# Reading a minibinder's interface with a META domain protein

The surface this binder covers is made of exposed strands, with a loop at one end and part of a helix alongside. It belongs to a META domain-containing protein from Vitreimonas, and the 68-residue minibinder pairs its own first strand with one of the target's. Nothing here has been tested in a laboratory: all structures and effects on binding are computed predictions.

Target sequence: MTLTGAMRFVLNRTNLTGLALASALVAAACASTAPEPPLSGTRWVAQSIEGAPVAYRTPTIEFAADRISGTGGCNRFFGGYTISGDRISFGGVGATEMACEPVVMAQEAAFHTALSSAQTYRREGETLILSSSAGEALVFRAAQ

Starting binder: QEDRASYIRMTKRDKDGNLKTAYLDLDEGEVILGKGSFTEEEFLELVRQNPVLRELFRRRRFRFRFRQ

The two are predicted to dock like this:
Amino acid sequence: MTLTGAMRFVLNRTNLTGLALASALVAAACASTAPEPPLSGTRWVAQSIEGAPVAYRTPTIEFAADRISGTGGCNRFFGGYTISGDRISFGGVGATEMACEPVVMAQEAAFHTALSSAQTYRREGETLILSSSAGEALVFRAAQ
Amino acid sequence: QEDRASYIRMTKRDKDGNLKTAYLDLDEGEVILGKGSFTEEEFLELVRQNPVLRELFRRRRFRFRFRQ
Repeated sequence: MTLTGAMRFVLNRTNLTGLALASALVAAACASTAPEPPLSGTRWVAQSIEGAPVAYRTPTIEFAADRISGTGGCNRFFGGYTISGDRISFGGVGATEMACEPVVMAQEAAFHTALSSAQTYRREGETLILSSSAGEALVFRAAQ
Repeated sequence: QEDRASYIRMTKRDKDGNLKTAYLDLDEGEVILGKGSFTEEEFLELVRQNPVLRELFRRRRFRFRFRQ
């Protein structure tokens, strides 16, 4: 009996299409939601750490809506962050415990010291600058 | 130096600027605290505030271990 099969198929497709057609209402709701955090969806490569040029494996940082991740050169890291105006604060940071060459490990340690000290940020085109009370902590260039 | 792929080092700068450290042993399911580290309560608060840790601790159990 083809009617029974066609009815089940049609009901399944119309139900799914009906839910998909409600996307116009969802699109309107999306237009009314708060914007993404200022740095969310961006990726950066370190150029300098407290004024010293990056010379070894390059640290990176990626921002998502409520978290950061990246590499300090040797070890990957993750953490939380918050932004309010020009202020930025990094929460606790977790990192893997691999061993690399001493100069890479020293640069990685300096990167994390600078990152944890940051209190403000400034984005100028393709450049991201994190600053502490002592001045410029990290300078990044946009990845891509 | 030998890899410790099962270990995660957690750090946070406190309000006085001091760096606190704890370790997660992913193989043993332990949070390793030591002298000058987080208290258990401080570490649990870090978990609540850190979205990556919140998800990890939702999926599996960890026990605290103190080490000097």

Each design makes substitutions in the current lead, initially the starting binder, and is compared with it.

## The binder's first strand

Binder T11 hydrogen-bonds to the backbone of target V93. Does T to W at position 11 make a better or a worse binder? Neither: predicted binding stays comparable, and the lead is unchanged. W11 keeps the backbone pairing and spreads over target V93, G94, A95 and H112. It gives up the threonine's additional hydrogen bond, which may offset the extra coverage.

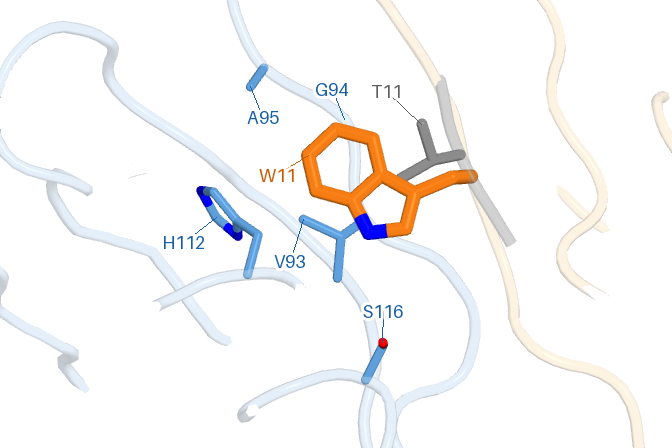
T to W at position 11, with the old side chain in gray, the new one in orange, and target V93, G94, A95, H112 and S116 in blue. These views use one predicted model apiece and draw its polar contacts as dashes; the text goes by what most predictions agree on, which may be fewer bonds.

Binder I8 rests against target F78, G94, A95 and T96, while R9 pairs with target A95 and forms a salt bridge to E97. How does binding shift, if at all, with I to V at position 8 and R to N at position 9? The prediction shifts downward, so neither is kept. V8 reaches only F78 and G94, and N9 offers E97 a neutral hydrogen bond. Either the smaller footprint or the lost charge could be responsible.

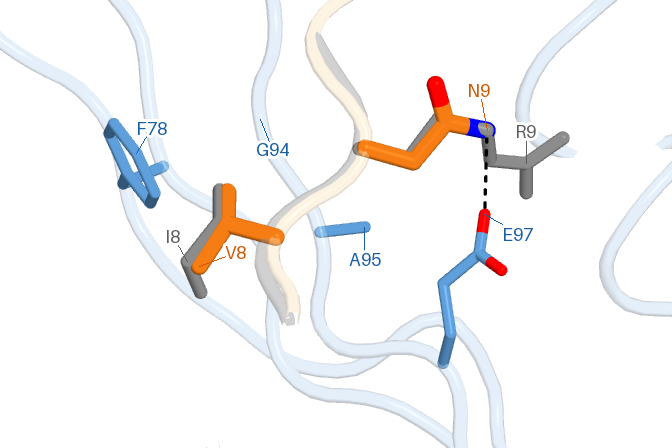
I to V at position 8 and R to N at position 9 near target F78, G94, A95 and E97, with the old binder laid onto the new pose.

Would the binder do better or worse after R to H at position 9 alone, replacing that same partner of target E97? Worse, by prediction, and R9 stays. H9 keeps the backbone pairing and hydrogen-bonds to E97, and the binder settles into a different position. Histidine is mostly uncharged, so the likely cost is the only salt bridge this lead makes to E97.

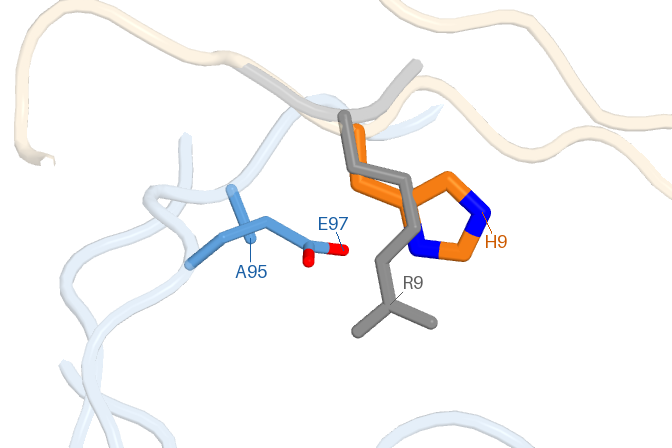
R to H at position 9, beside target A95 and E97.

Binder Y7 also lies against target E97. Can you judge whether Y to R at position 7 helps or hurts? It is predicted to help, and this design becomes the current lead. R7 forms a salt bridge with E97, suggesting that a positive side chain suits this acidic spot better than an aromatic ring.

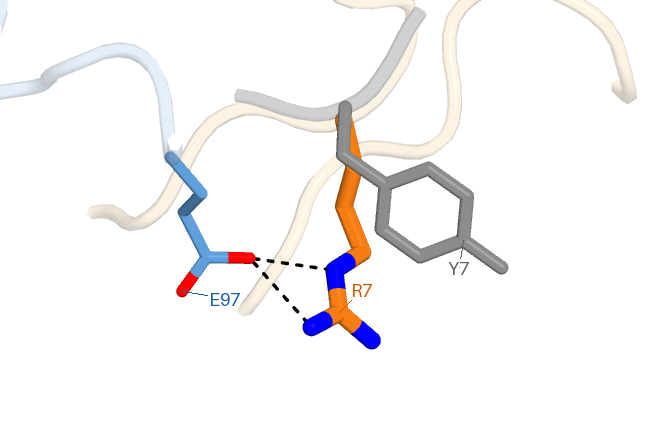
Y to R at position 7, beside target E97.

## The binder's helices

L46, in the binder's first helix, only grazes target G92. What happens to binding with L to Q at position 46? The prediction drops sharply, and the substitution is discarded. Q46 gains a hydrogen bond to the G92 backbone, and binder M10 now meets G92 too, so the contacts do not explain the loss. Perhaps the leucine supports the binder's own hydrophobic core.

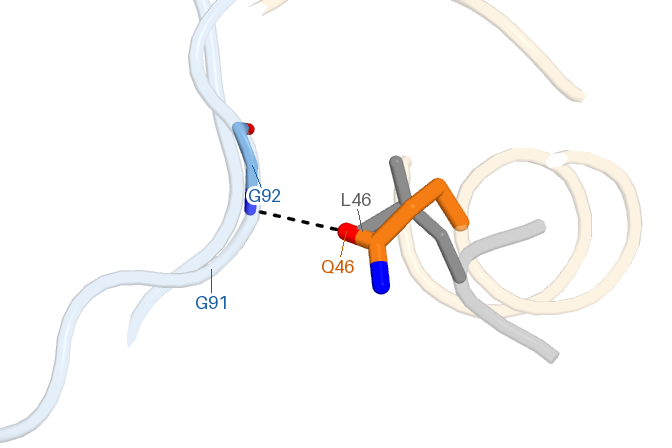
L to Q at position 46, near target G91 and G92.

R54, in the binder's second helix, has no lasting contact with the target. Is binding stronger or weaker after R to G at position 54? It is expected to be similar, and the lead stands. G54 makes no lasting contact either. Glycine can loosen a helix, but no such cost is apparent here.

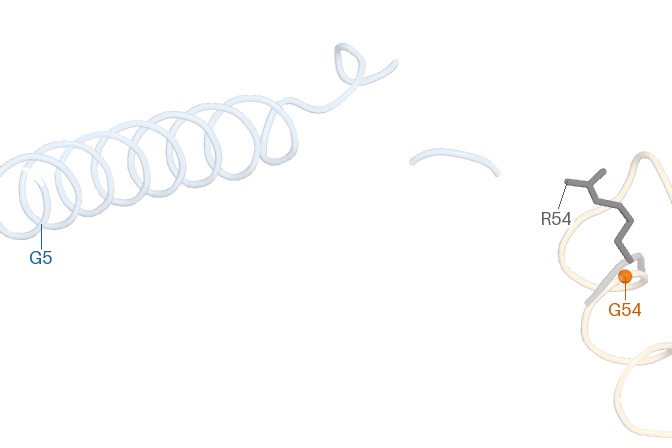
R to G at position 54, with target G5 shown.

## The strands and the N-terminal loop

Binder M10 lies against target F78, V93 and G94, and T11 pairs with the V93 backbone. Do M to V at position 10 and T to W at position 11 together make a better or a worse binder? A better one, by prediction, and both enter the current lead. V10 only brushes V93 and G94, while W11 covers V93 through A95 and H112. The binder repositions, and its D3 gains a hydrogen bond to the backbone of target A99. W11 alone made no clear difference earlier, so the smaller neighbor may let it sit more favorably, though V10 is never tested without it.

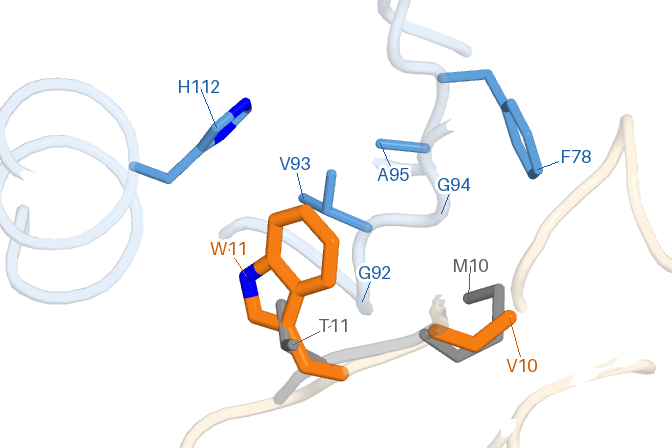
M to V at position 10 and T to W at position 11, among target F78, G92, V93, G94, A95 and H112.

Binder E2, in the N-terminal loop, does not consistently reach the target. Does binding move with E to P at position 2? The prediction holds about level, and E2 stays. P2 is likewise out of steady contact. The hydrogen bond from binder D3 to target A99 disappears, which suggests that it contributes little.

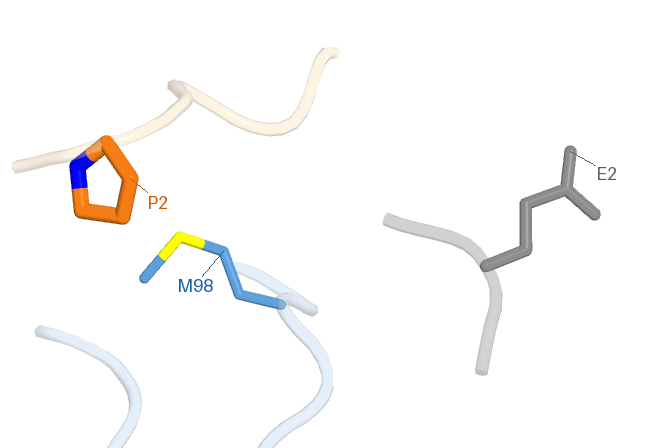
E to P at position 2 near target M98, with the old binder laid onto the new pose.

Binder W11 spans target V93, G94, A95 and H112. Would you expect better or worse binding after W to L at position 11? The modelled result is worse, so W11 remains. L11 keeps the backbone pairing, but its side chain reaches only H112. Binder R13 gains contacts with target T113 and S117, while D3 loses its bond to A99. In this lead, the broad ring probably covers the strand in a way leucine cannot.

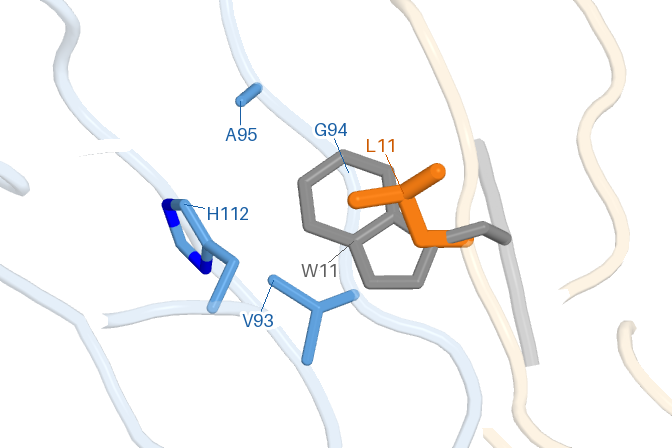
W to L at position 11, beside target V93, G94, A95 and H112.

Binder V10 makes only light contact with target V93 and G94. Does V to L at position 10 improve or weaken the binder? It weakens predicted binding and is dropped. L10 reaches target F78, as methionine did, and the D3 bond to A99 is lost. A longer side chain may disturb the fit around W11, and valine's branching close to the backbone also suits a strand.

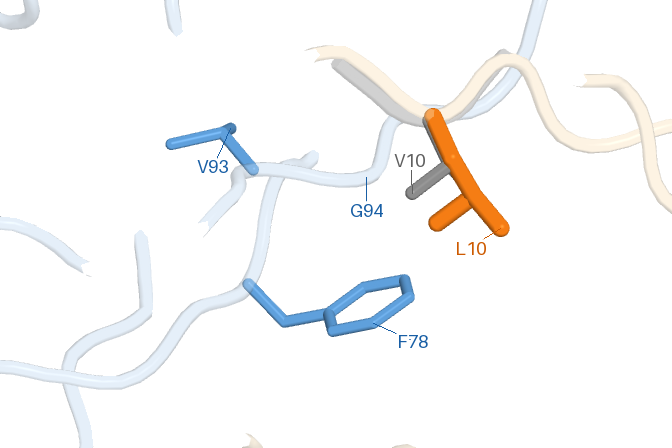
V to L at position 10, near target F78, V93 and G94.

Binder I8 now touches target F78, G94 and A95, while Y23, on the binder's second strand, leans on target E97. Which way does binding go with I to T at position 8 and Y to H at position 23? Downward, in the prediction, and the lead keeps I8 and Y23. T8 retains F78 and A95 but not G94, and H23 hydrogen-bonds to E97. Binder R7 loses its salt bridge, R13 its contact with target S116, and D3 its bond to A99. A polar group may be unwelcome beside F78, but the two substitutions cannot be separated.

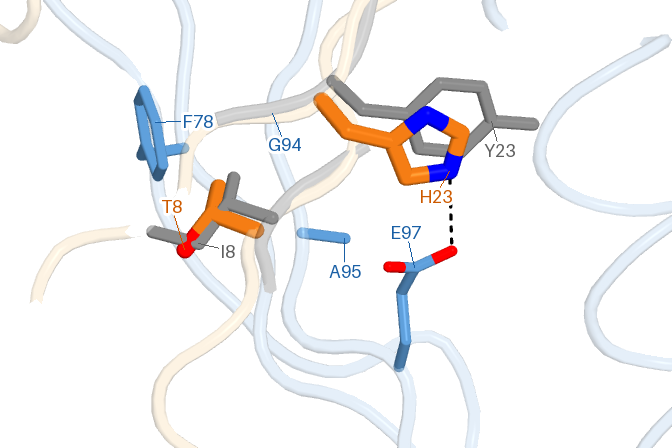
I to T at position 8 and Y to H at position 23, near target F78, G94, A95 and E97.

## Around the paired strands

N50, in the loop before the binder's second helix, sits against target F78 and G79 in the current lead. Would binding be better or worse after N to L at position 50? Better, according to the model, and this design takes over as the current lead. L50 lies across target G79 and G92. Glycines leave a flat, exposed surface, which leucine can plausibly cover more favorably than a polar amide. Elsewhere, binder A5 meets target T96 and R7 pairs with the E97 backbone, while D3, I8 and P51 lose their respective contacts with target A99, A95 and D66.

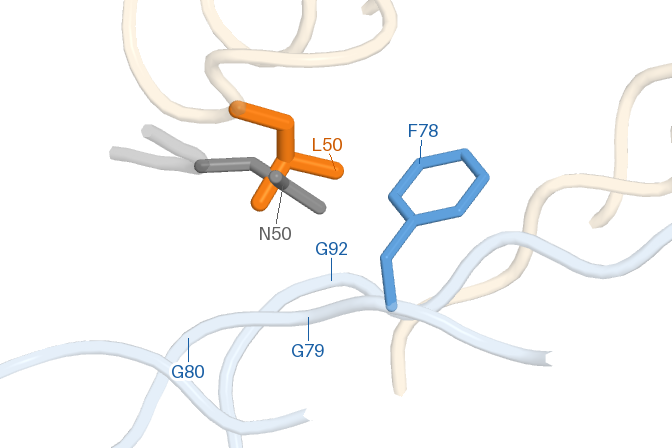
N to L at position 50, beside target F78, G79, G80 and G92.

Binder R7 holds target E97 through both backbone pairing and a salt bridge. Is R to K at position 7 a gain or a loss? Neither: predicted binding is comparable, and R7 stays. K7 keeps the pairing and lies against E97 without a salt bridge. A nearby positive charge may matter more than the exact geometry.

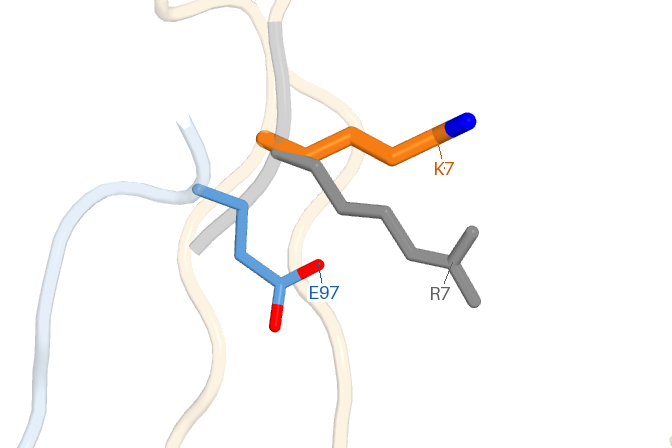
R to K at position 7, beside target E97.

Binder L46 still has only a glancing contact with target G92. How does binding respond to L to Y at position 46? It is predicted to fall steeply, so L46 is retained. Y46 presses against G92 and hydrogen-bonds to the target's V93 backbone, but binder R7 loses its salt bridge, and K12 and R13 lose contacts with target G92 and S116. As with glutamine, a new hydrogen bond accompanies a large loss, hinting that leucine's size and nonpolar character help hold the binder in shape.

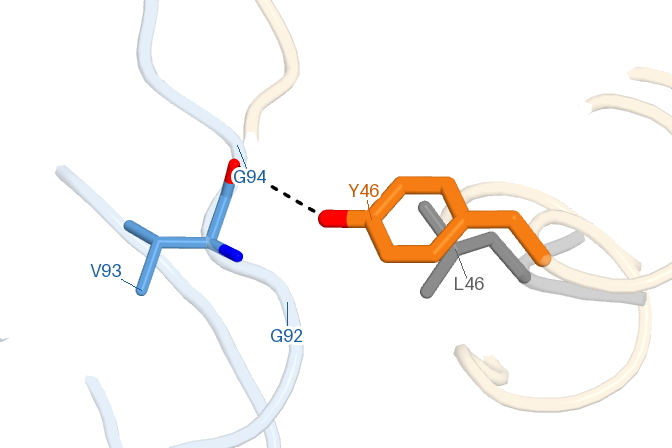
L to Y at position 46, near target G92, V93 and G94.

Binder A5 touches target T96 and M98, while R9 pairs with target A95 and now rests against E97 without a salt bridge. Would the binder fare better or worse with A to F at position 5 and R to F at position 9? It should be similar, by prediction, and neither is adopted. Both phenylalanines keep the old contacts. Binder W11 trades its packing against target G94, A95 and H112 for a hydrogen bond to H112 and contact with L115 and S116. R9 may be more dispensable now that R7 supplies the charge, though F5 could be masking a loss.

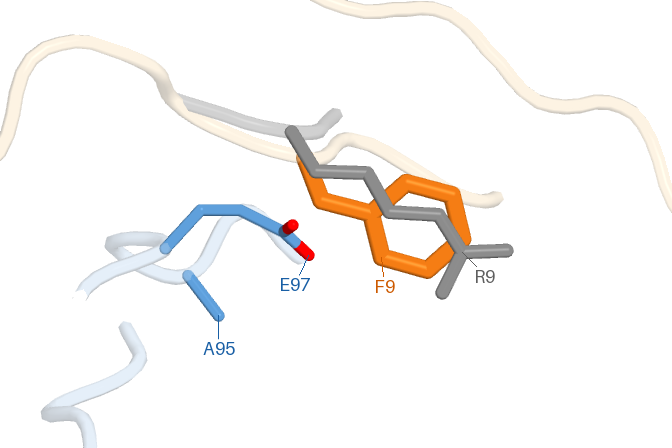
R to F at position 9, beside target A95 and E97.

Binder R4 just skims target M98. Does reversing its charge, with R to E at position 4, make a better or a worse binder? Computed binding stays comparable, and the lead is unchanged. E4 sits against M98, and binder R7 loses its salt bridge to target E97. As with lysine at position 7, that particular bridge appears expendable while the positive side chain remains.

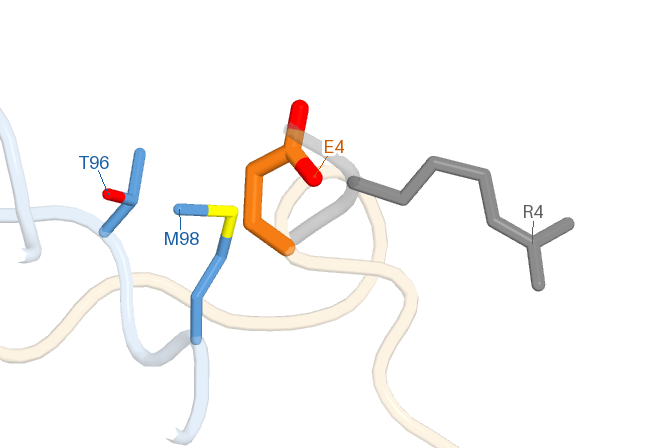
R to E at position 4, near target T96 and M98.

## The whole interface

The best design overall carries Y to R at position 7, M to V at position 10, T to W at position 11 and N to L at position 50. It is predicted to bind far better than the starting binder, and its interface is modelled with confidence.

Final binder: QEDRASRIRVWKRDKDGNLKTAYLDLDEGEVILGKGSFTEEEFLELVRQLPVLRELFRRRRFRFRFRQ

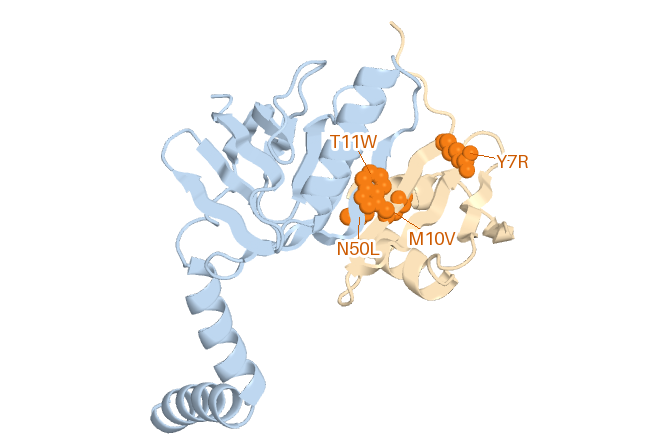
The final complex, with the target in pale blue, the binder in pale orange and the side chains that differ from the start as orange spheres.

For this target, the predictions favor a binder strand whose positions 7, 9 and 11 pair with the backbone of target E97, A95 and V93. They favor a positive side chain near E97, with arginine or lysine at binder position 7, and tryptophan at 11 alongside a compact valine at 10. Nonpolar side chains suit the neighboring surface: binder I8, V52 and L53 meet target F78, and L50 covers G79 and G92. Binder positions 2, 4 and 54 tolerate the substitutions tried.

The predictions argue against leucine at binder position 10 or 11, and against removing the charge at 9 when position 7 supplies none. Both designs that replace I8 are also predicted to be worse, although each includes a second substitution. Above all, the predictions favor leaving binder L46 alone, even where a replacement offers the target a new hydrogen bond.